# Side-chain replacements in a minibinder against a DUF2190 protein

The target is a DUF2190 domain-containing protein from Sphingomonadales, possibly represented here by a single domain. Its site combines a largely nonpolar strand surface, an arginine and neighboring loops rich in threonine and alanine.

Target sequence: MARSARRSRGFMVVSTFTAAPAITGTAQVGQTLTGSNGTIAGGVFASRRWFRDGVVIAGATAATYVVQAADVGKRISQEVTATVTATGGNVSKLSATTAIVIA

Starting minibinder, 85 residues: SNLSPSDEKSLKKIDSLLDELAKEKGMPDRIANILKKIIRNIFRTYPPEYRKDAVKNLLESNLGSGFTGKSKELYNSIIKIVEAQ

Structure prediction before any mutation:
Amino acid sequence: MARSARRSRGFMVVSTFTAAPAITGTAQVGQTLTGSNGTIAGGVFASRRWFRDGVVIAGATAATYVVQAADVGKRISQEVTATVTATGGNVSKLSATTAIVIA
Amino acid sequence: SNLSPSDEKSLKKIDSLLDELAKEKGMPDRIANILKKIIRNIFRTYPPEYRKDAVKNLLESNLGSGFTGKSKELYNSIIKIVEAQ
Repeated sequence: MARSARRSRGFMVVSTFTAAPAITGTAQVGQTLTGSNGTIAGGVFASRRWFRDGVVIAGATAATYVVQAADVGKRISQEVTATVTATGGNVSKLSATTAIVIA
Repeated sequence: SNLSPSDEKSLKKIDSLLDELAKEKGMPDRIANILKKIIRNIFRTYPPEYRKDAVKNLLESNLGSGFTGKSKELYNSIIKIVEAQ
């Protein structure tokens, strides 16, 4: 009467980004970039960081980022972190980069 | 890292305001409690000067932008406490 082995107790389905965060705006010094959150299933938005060629920009945590002279010749991206409502854990997703920043 | 006594005092005020804001917006208590935990993490990990933008992002992303009436008063009160170092 014994049945086949069952798999381990499964994990609950946790939040995933069903659409990635994105950046809009002109990649030009002095222009304001706007970061969208993407679509977060089963989670809440928790935080955002901005990156210059994959290196975090200290203190850049707002929904917008004003392009700086230091960005010229580099690409900007952003990362959104969500908190999974079922577990309290965090998941993160990077955006695509901007075009190369011009002066 | 540990929260300072001043930060704990600020966070207790923010908790009360967030409970009221969540009620005004029809947010379930469970979700409101998650936001409180995220705000504590912001205080633990961010220098004071970066906290305002992080909290604005959090509230606006999860509760919507363009608060009106009582919701705007509650939102502004939370941000004012975060701005006070």

Binder helix 2 lies against target A46, T83 and T85, while helix 3 covers target F45 and reaches the loop spanning target G59 to A63. Below, target residues are always labeled as such, and all others belong to the binder. All structures and the effect of every replacement come from prediction, not measurement. Each candidate is built on the running best, initially the starting design, and compared with it.

## Candidate 1: I38F and N62F

With I38F and N62F, the design is predicted to bind far worse. Originally, I38 in helix 2 rests on target A46, and N62 in helix 3 lies against target F45 and hydrogen-bonds to its backbone. The candidate cannot be placed reliably. Phenylalanine lacks the amide for that bond, and either ring may crowd the strand.

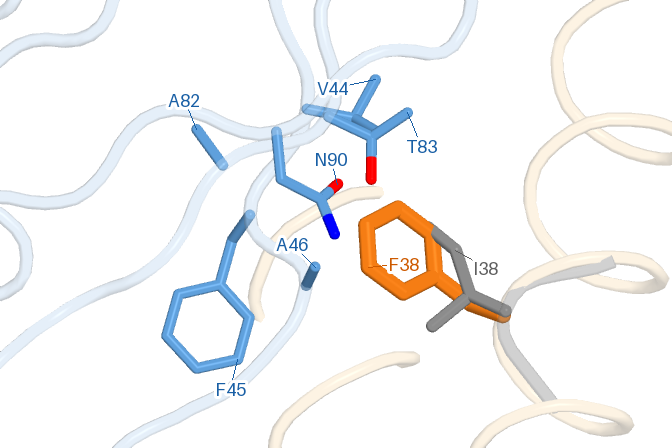
I38F overlaid on the earlier pose near target V44, F45 and A46, with the old side chain gray, the new one orange and target residues blue. Here and below, any dashes link polar atoms that lie close in one sampled model; the text follows the consensus of the predictions, so the two can differ.

## Candidate 2: I34A and L58F

The pair I34A and L58F is strongly disfavored by the calculation. I34 in helix 2 normally covers target T83 and T85, and L58 in helix 3 covers target F45 and A46. No dependable complex emerges, perhaps because alanine leaves a gap or phenylalanine overfills its space.

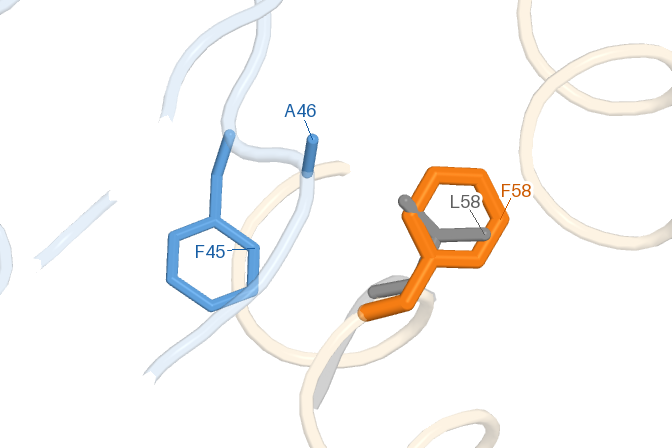
L58F overlaid on the earlier pose, beside target F45 and A46.

## Candidate 3: Y46H and L58A

Combining Y46H and L58A leaves predicted binding about the same. Histidine in the binder's loop retains tyrosine's contact with target T61. A58 only grazes target F45 and A46, but I34 and I38 gain contact with target V44, which may compensate. The starting design remains the running best.

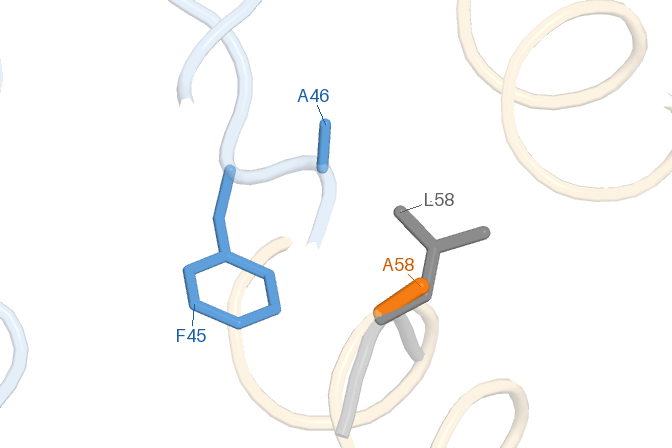
L58A beside target F45 and A46.

## Candidate 4: I31M and D53E

I31M with D53E makes a poorer predicted binder. In helix 2, I31 sits against target T85, whereas the more flexible methionine only brushes target V44 and T85. In helix 3, E53 meets target A62 as aspartate does. Looser packing at position 31 is a plausible cause, although neither replacement is tested alone.

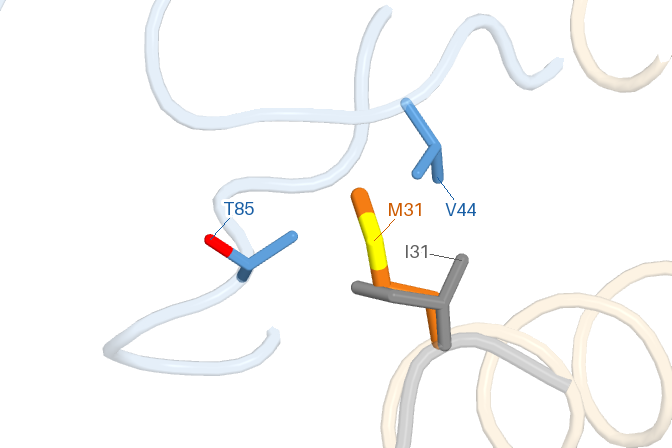
I31M near target V44 and T85.

## Candidate 5: Y50T and N62V

The helix 3 replacements Y50T and N62V yield a much poorer predicted binder, with no trustworthy placement. Threonine may be too short to reach target G59 as Y50 does, and valine cannot reproduce the hydrogen bond from N62 to the backbone of target F45.

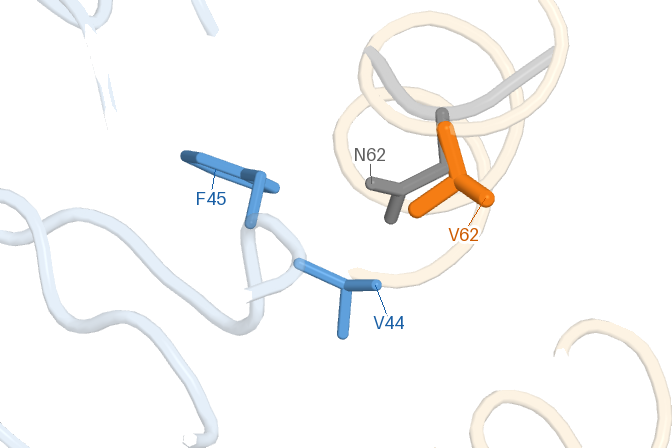
N62V overlaid on the earlier pose, next to target V44 and F45.

## Candidate 6: I34A and Y50D

Carrying I34A and Y50D, this candidate is predicted to bind far worse. The replacements shorten the side chains that meet target T83 and T85 and target G59, respectively. Lost nonpolar surface could explain the result, but the modelled complex is too uncertain to show new contacts.

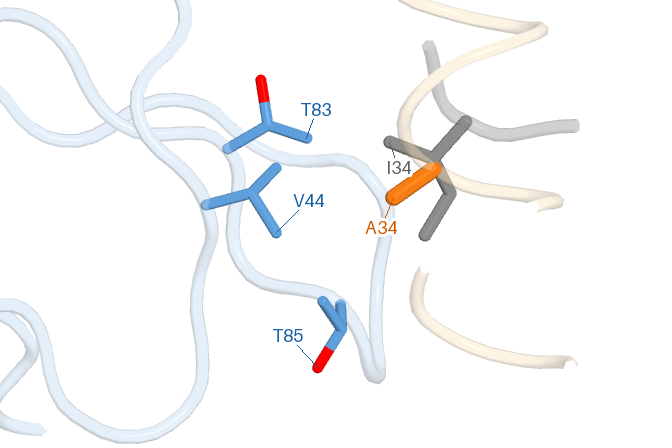
I34A with target V44, T83 and T85.

## Candidate 7: E49K and N57D

With E49K and N57D, both in helix 3, the design is predicted to bind better. N57 hydrogen-bonds to target R48 and the backbone of target T61. D57 instead forms a salt bridge with target R48 and bonds to the backbone of target A63, still lying against target F45 and A63.

Aspartate adds a complementary charge with almost no change in shape, which probably helps. Position 49 has no stable target contact before or after, though a contribution cannot be excluded. Both replacements enter the running best.

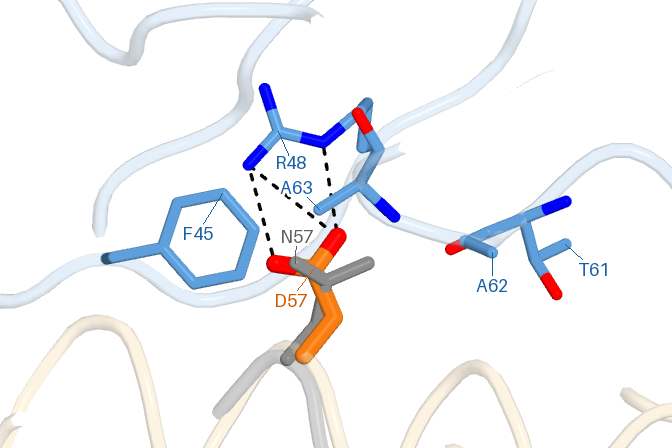
N57D among target F45, R48, T61 and A63.

## Candidate 8: R30E, I31A and L35R

Together, R30E, I31A and L35R in helix 2 are heavily disfavored by the calculation. In the running best, R30 hydrogen-bonds to the backbone of target T85, I31 contacts target V44 and T85, and L35 skims target V44. The candidate has no reliable pose. Glutamate cannot donate arginine's hydrogen bond, alanine offers less surface, and a charge at position 35 may suit its surroundings poorly.

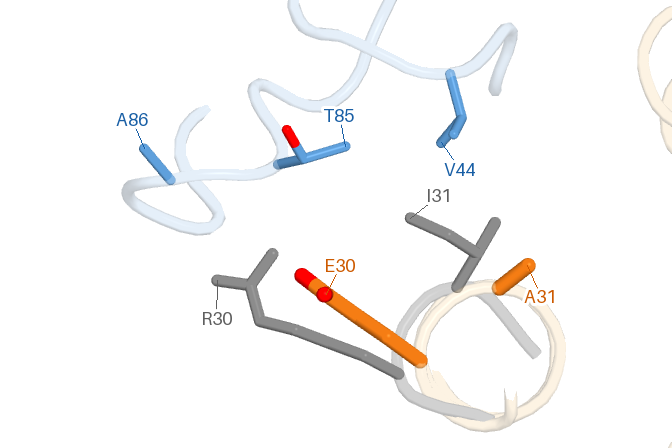
R30E and I31A overlaid on the earlier pose, near target V44, T85 and A86.

## Candidate 9: D53W, D57F and N62I

Introducing D53W, D57F and N62I gives a far poorer predicted binder, whose position on the target is unresolved. Helix 3 loses the groups that pair with target R48 and the backbones of target A63 and F45, and gains a bulky ring where D53 meets target A62. Added hydrophobic surface apparently does not substitute for these polar interactions.

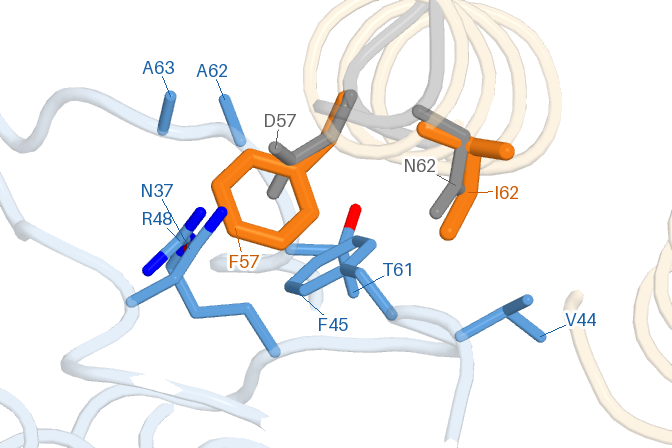
D57F and N62I overlaid on the earlier pose, with target N37, F45, R48 and A63.

## Candidate 10: I31D and L63F

The pair I31D and L63F is favored by the calculation. D31 keeps isoleucine's contact with target V44 but gives up target T85, and L35 now settles against target V44. Position 63 in helix 3 has no persistent target contact with either side chain. A small adjustment of helix 2 may improve the fit, but which replacement is responsible is unknown. Both are carried forward.

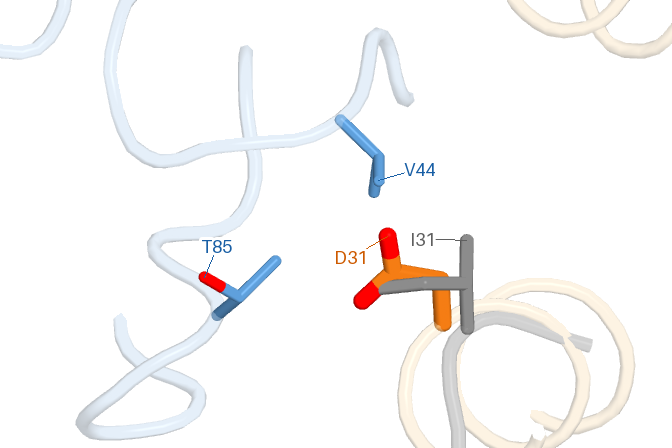
I31D beside target V44 and T85.

## Candidate 11: D57E and L58Y

After D57E and L58Y, the design is predicted to bind much worse, and no credible complex is obtained. Glutamate preserves the charge, but its extra length may misalign the bonds to target R48 and A63. Tyrosine, like phenylalanine earlier, may be too large for leucine's place against target F45 and A46.

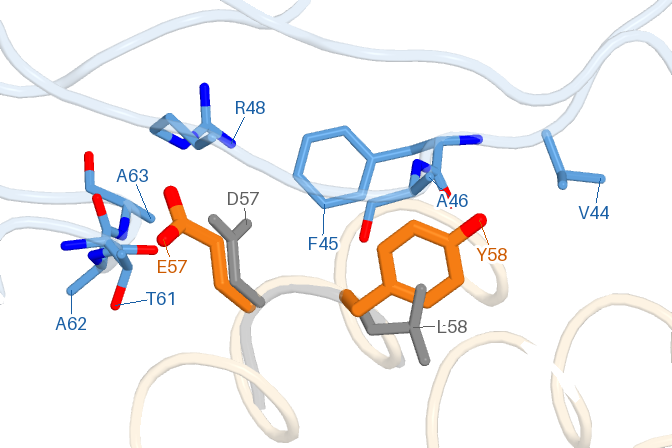
D57E and L58Y overlaid on the earlier pose, with target F45, A46, R48 and A63.

## Candidate 12: Y50R and L58D

Y50R with L58D is strongly disfavored by the calculation, which leaves the new contacts undefined. Arginine replaces the ring resting on target G59, and aspartate would bring a charge against nonpolar target F45 and A46. Since alanine is tolerated at position 58 in candidate 3, burying a charge is a likelier problem there than losing bulk.

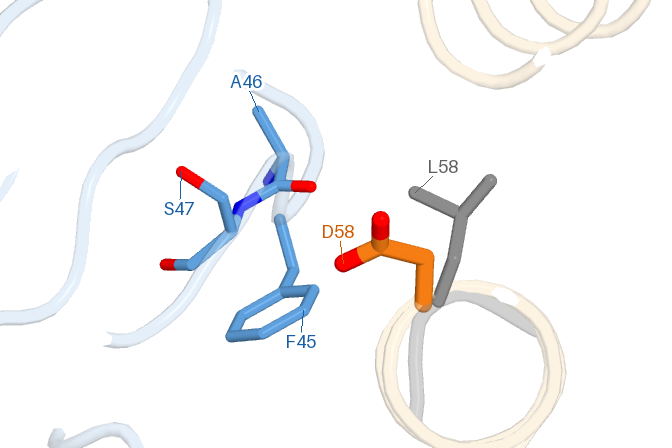
L58D overlaid on the earlier pose, near target F45, A46 and S47.

## Candidate 13: I38F and Y46L

The replacements I38F and Y46L produce a much poorer predicted binder without a dependable pose. They alter the side chains touching target A46 and T61, respectively. Both candidates containing I38F fare badly, suggesting limited room at position 38, although each carries a second change.

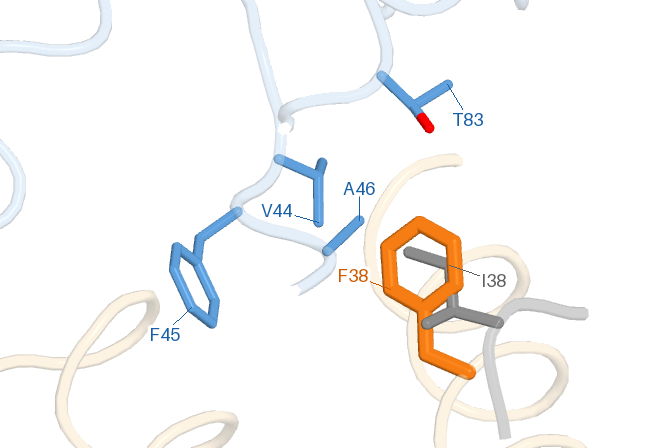
I38F with target V44, F45, A46 and T83.

## Candidate 14: D7E, D15S and F67L

Introducing D7E, D15S and F67L gives a better predicted binder. Positions 7 and 15 lie in helix 1 and position 67 in a loop, and none engages the target consistently before or after. The contacts therefore do not explain the gain, and an effect on the binder's own fold is only a possibility. All three join the running best.

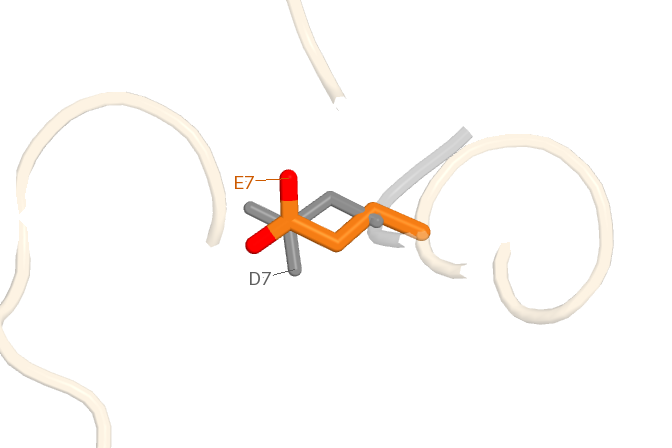
D7E, with no target residue close enough to be drawn.

## Candidate 15: R30M and I34Y

With R30M and I34Y, the design is predicted to bind worse. R30 by now hydrogen-bonds to the backbones of target T85 and A86, whereas methionine merely leans on target T85. Y34 retains contact with target T83 and T85 and loses target V44, while reaching target G88 and bonding to its backbone. That new bond seems insufficient to offset the losses.

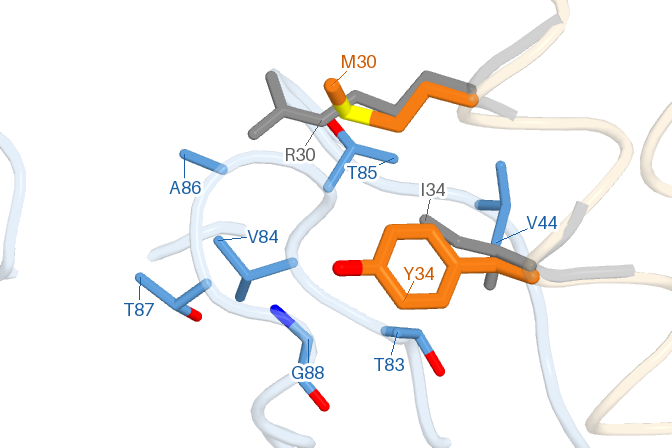
I34Y and R30M with target V44, T83, T85, A86 and G88.

## Candidate 16: R30S, L35F and D53L

The combination of R30S, L35F and D53L is sharply disfavored by the calculation, and its placement is uncertain. Serine is probably too short for arginine's bonds to target T85 and A86, phenylalanine may crowd target V44, and leucine removes a charge beside target A62. These effects cannot be separated.

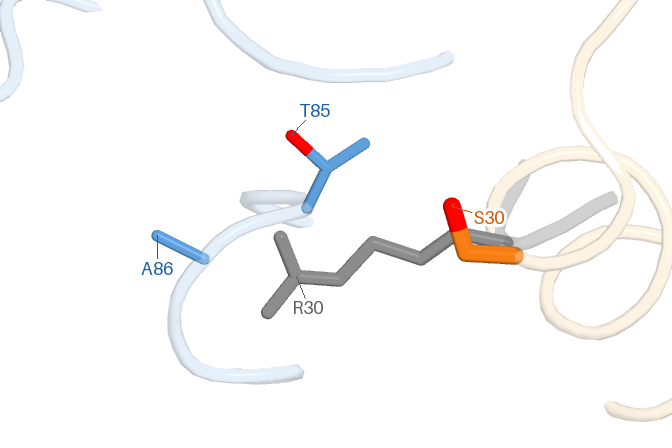
R30S overlaid on the earlier pose, near target T85 and A86.

## The resulting design

Candidate 14 is the best overall and is predicted to bind far better than the start, with a confidently modelled interface. It carries D7E, D15S, I31D, E49K, N57D, L63F and F67L.

Final sequence: SNLSPSEEKSLKKISSLLDELAKEKGMPDRDANILKKIIRNIFRTYPPKYRKDAVKDLLESNFGSGLTGKSKELYNSIIKIVEAQ

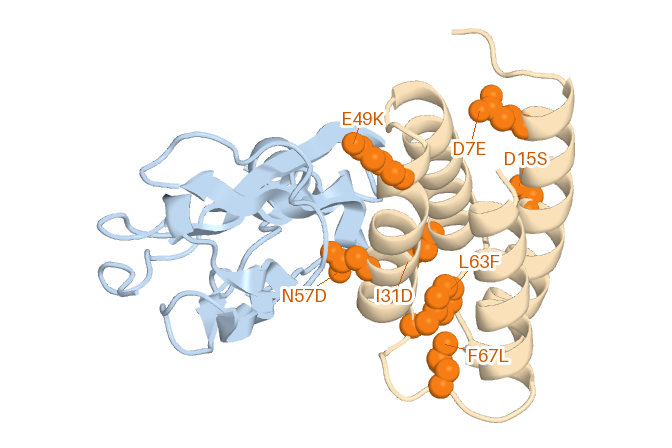
The whole final complex, with the target pale blue, the binder pale orange and side chains that differ from the start as orange spheres.

## What the target wants from a binder

The predictions favor compact nonpolar packing bordered by well-placed polar groups, although every positional preference is inferred from grouped replacements. On helix 3, they favor aspartate at 57 to pair with target R48 and asparagine at 62 to bond to the backbone of target F45. L58 covers target F45 and A46, with alanine apparently tolerated. S61, never varied, touches target F45 and bonds to target N37. Y46, Y50 and D53 line the target loop, and histidine seems acceptable at 46.

On helix 2, the predictions favor arginine at 30 to reach the backbones of target T85 and A86, and aliphatic side chains at 34, 35 and 38 over target V44, A46, T83 and T85. Position 31 accommodates aspartate.

They argue against aromatic rings at 38 or 58, a charge at 58, shortening I34 or Y50, enlarging D57, and removing the hydrogen-bonding groups of R30 or N62.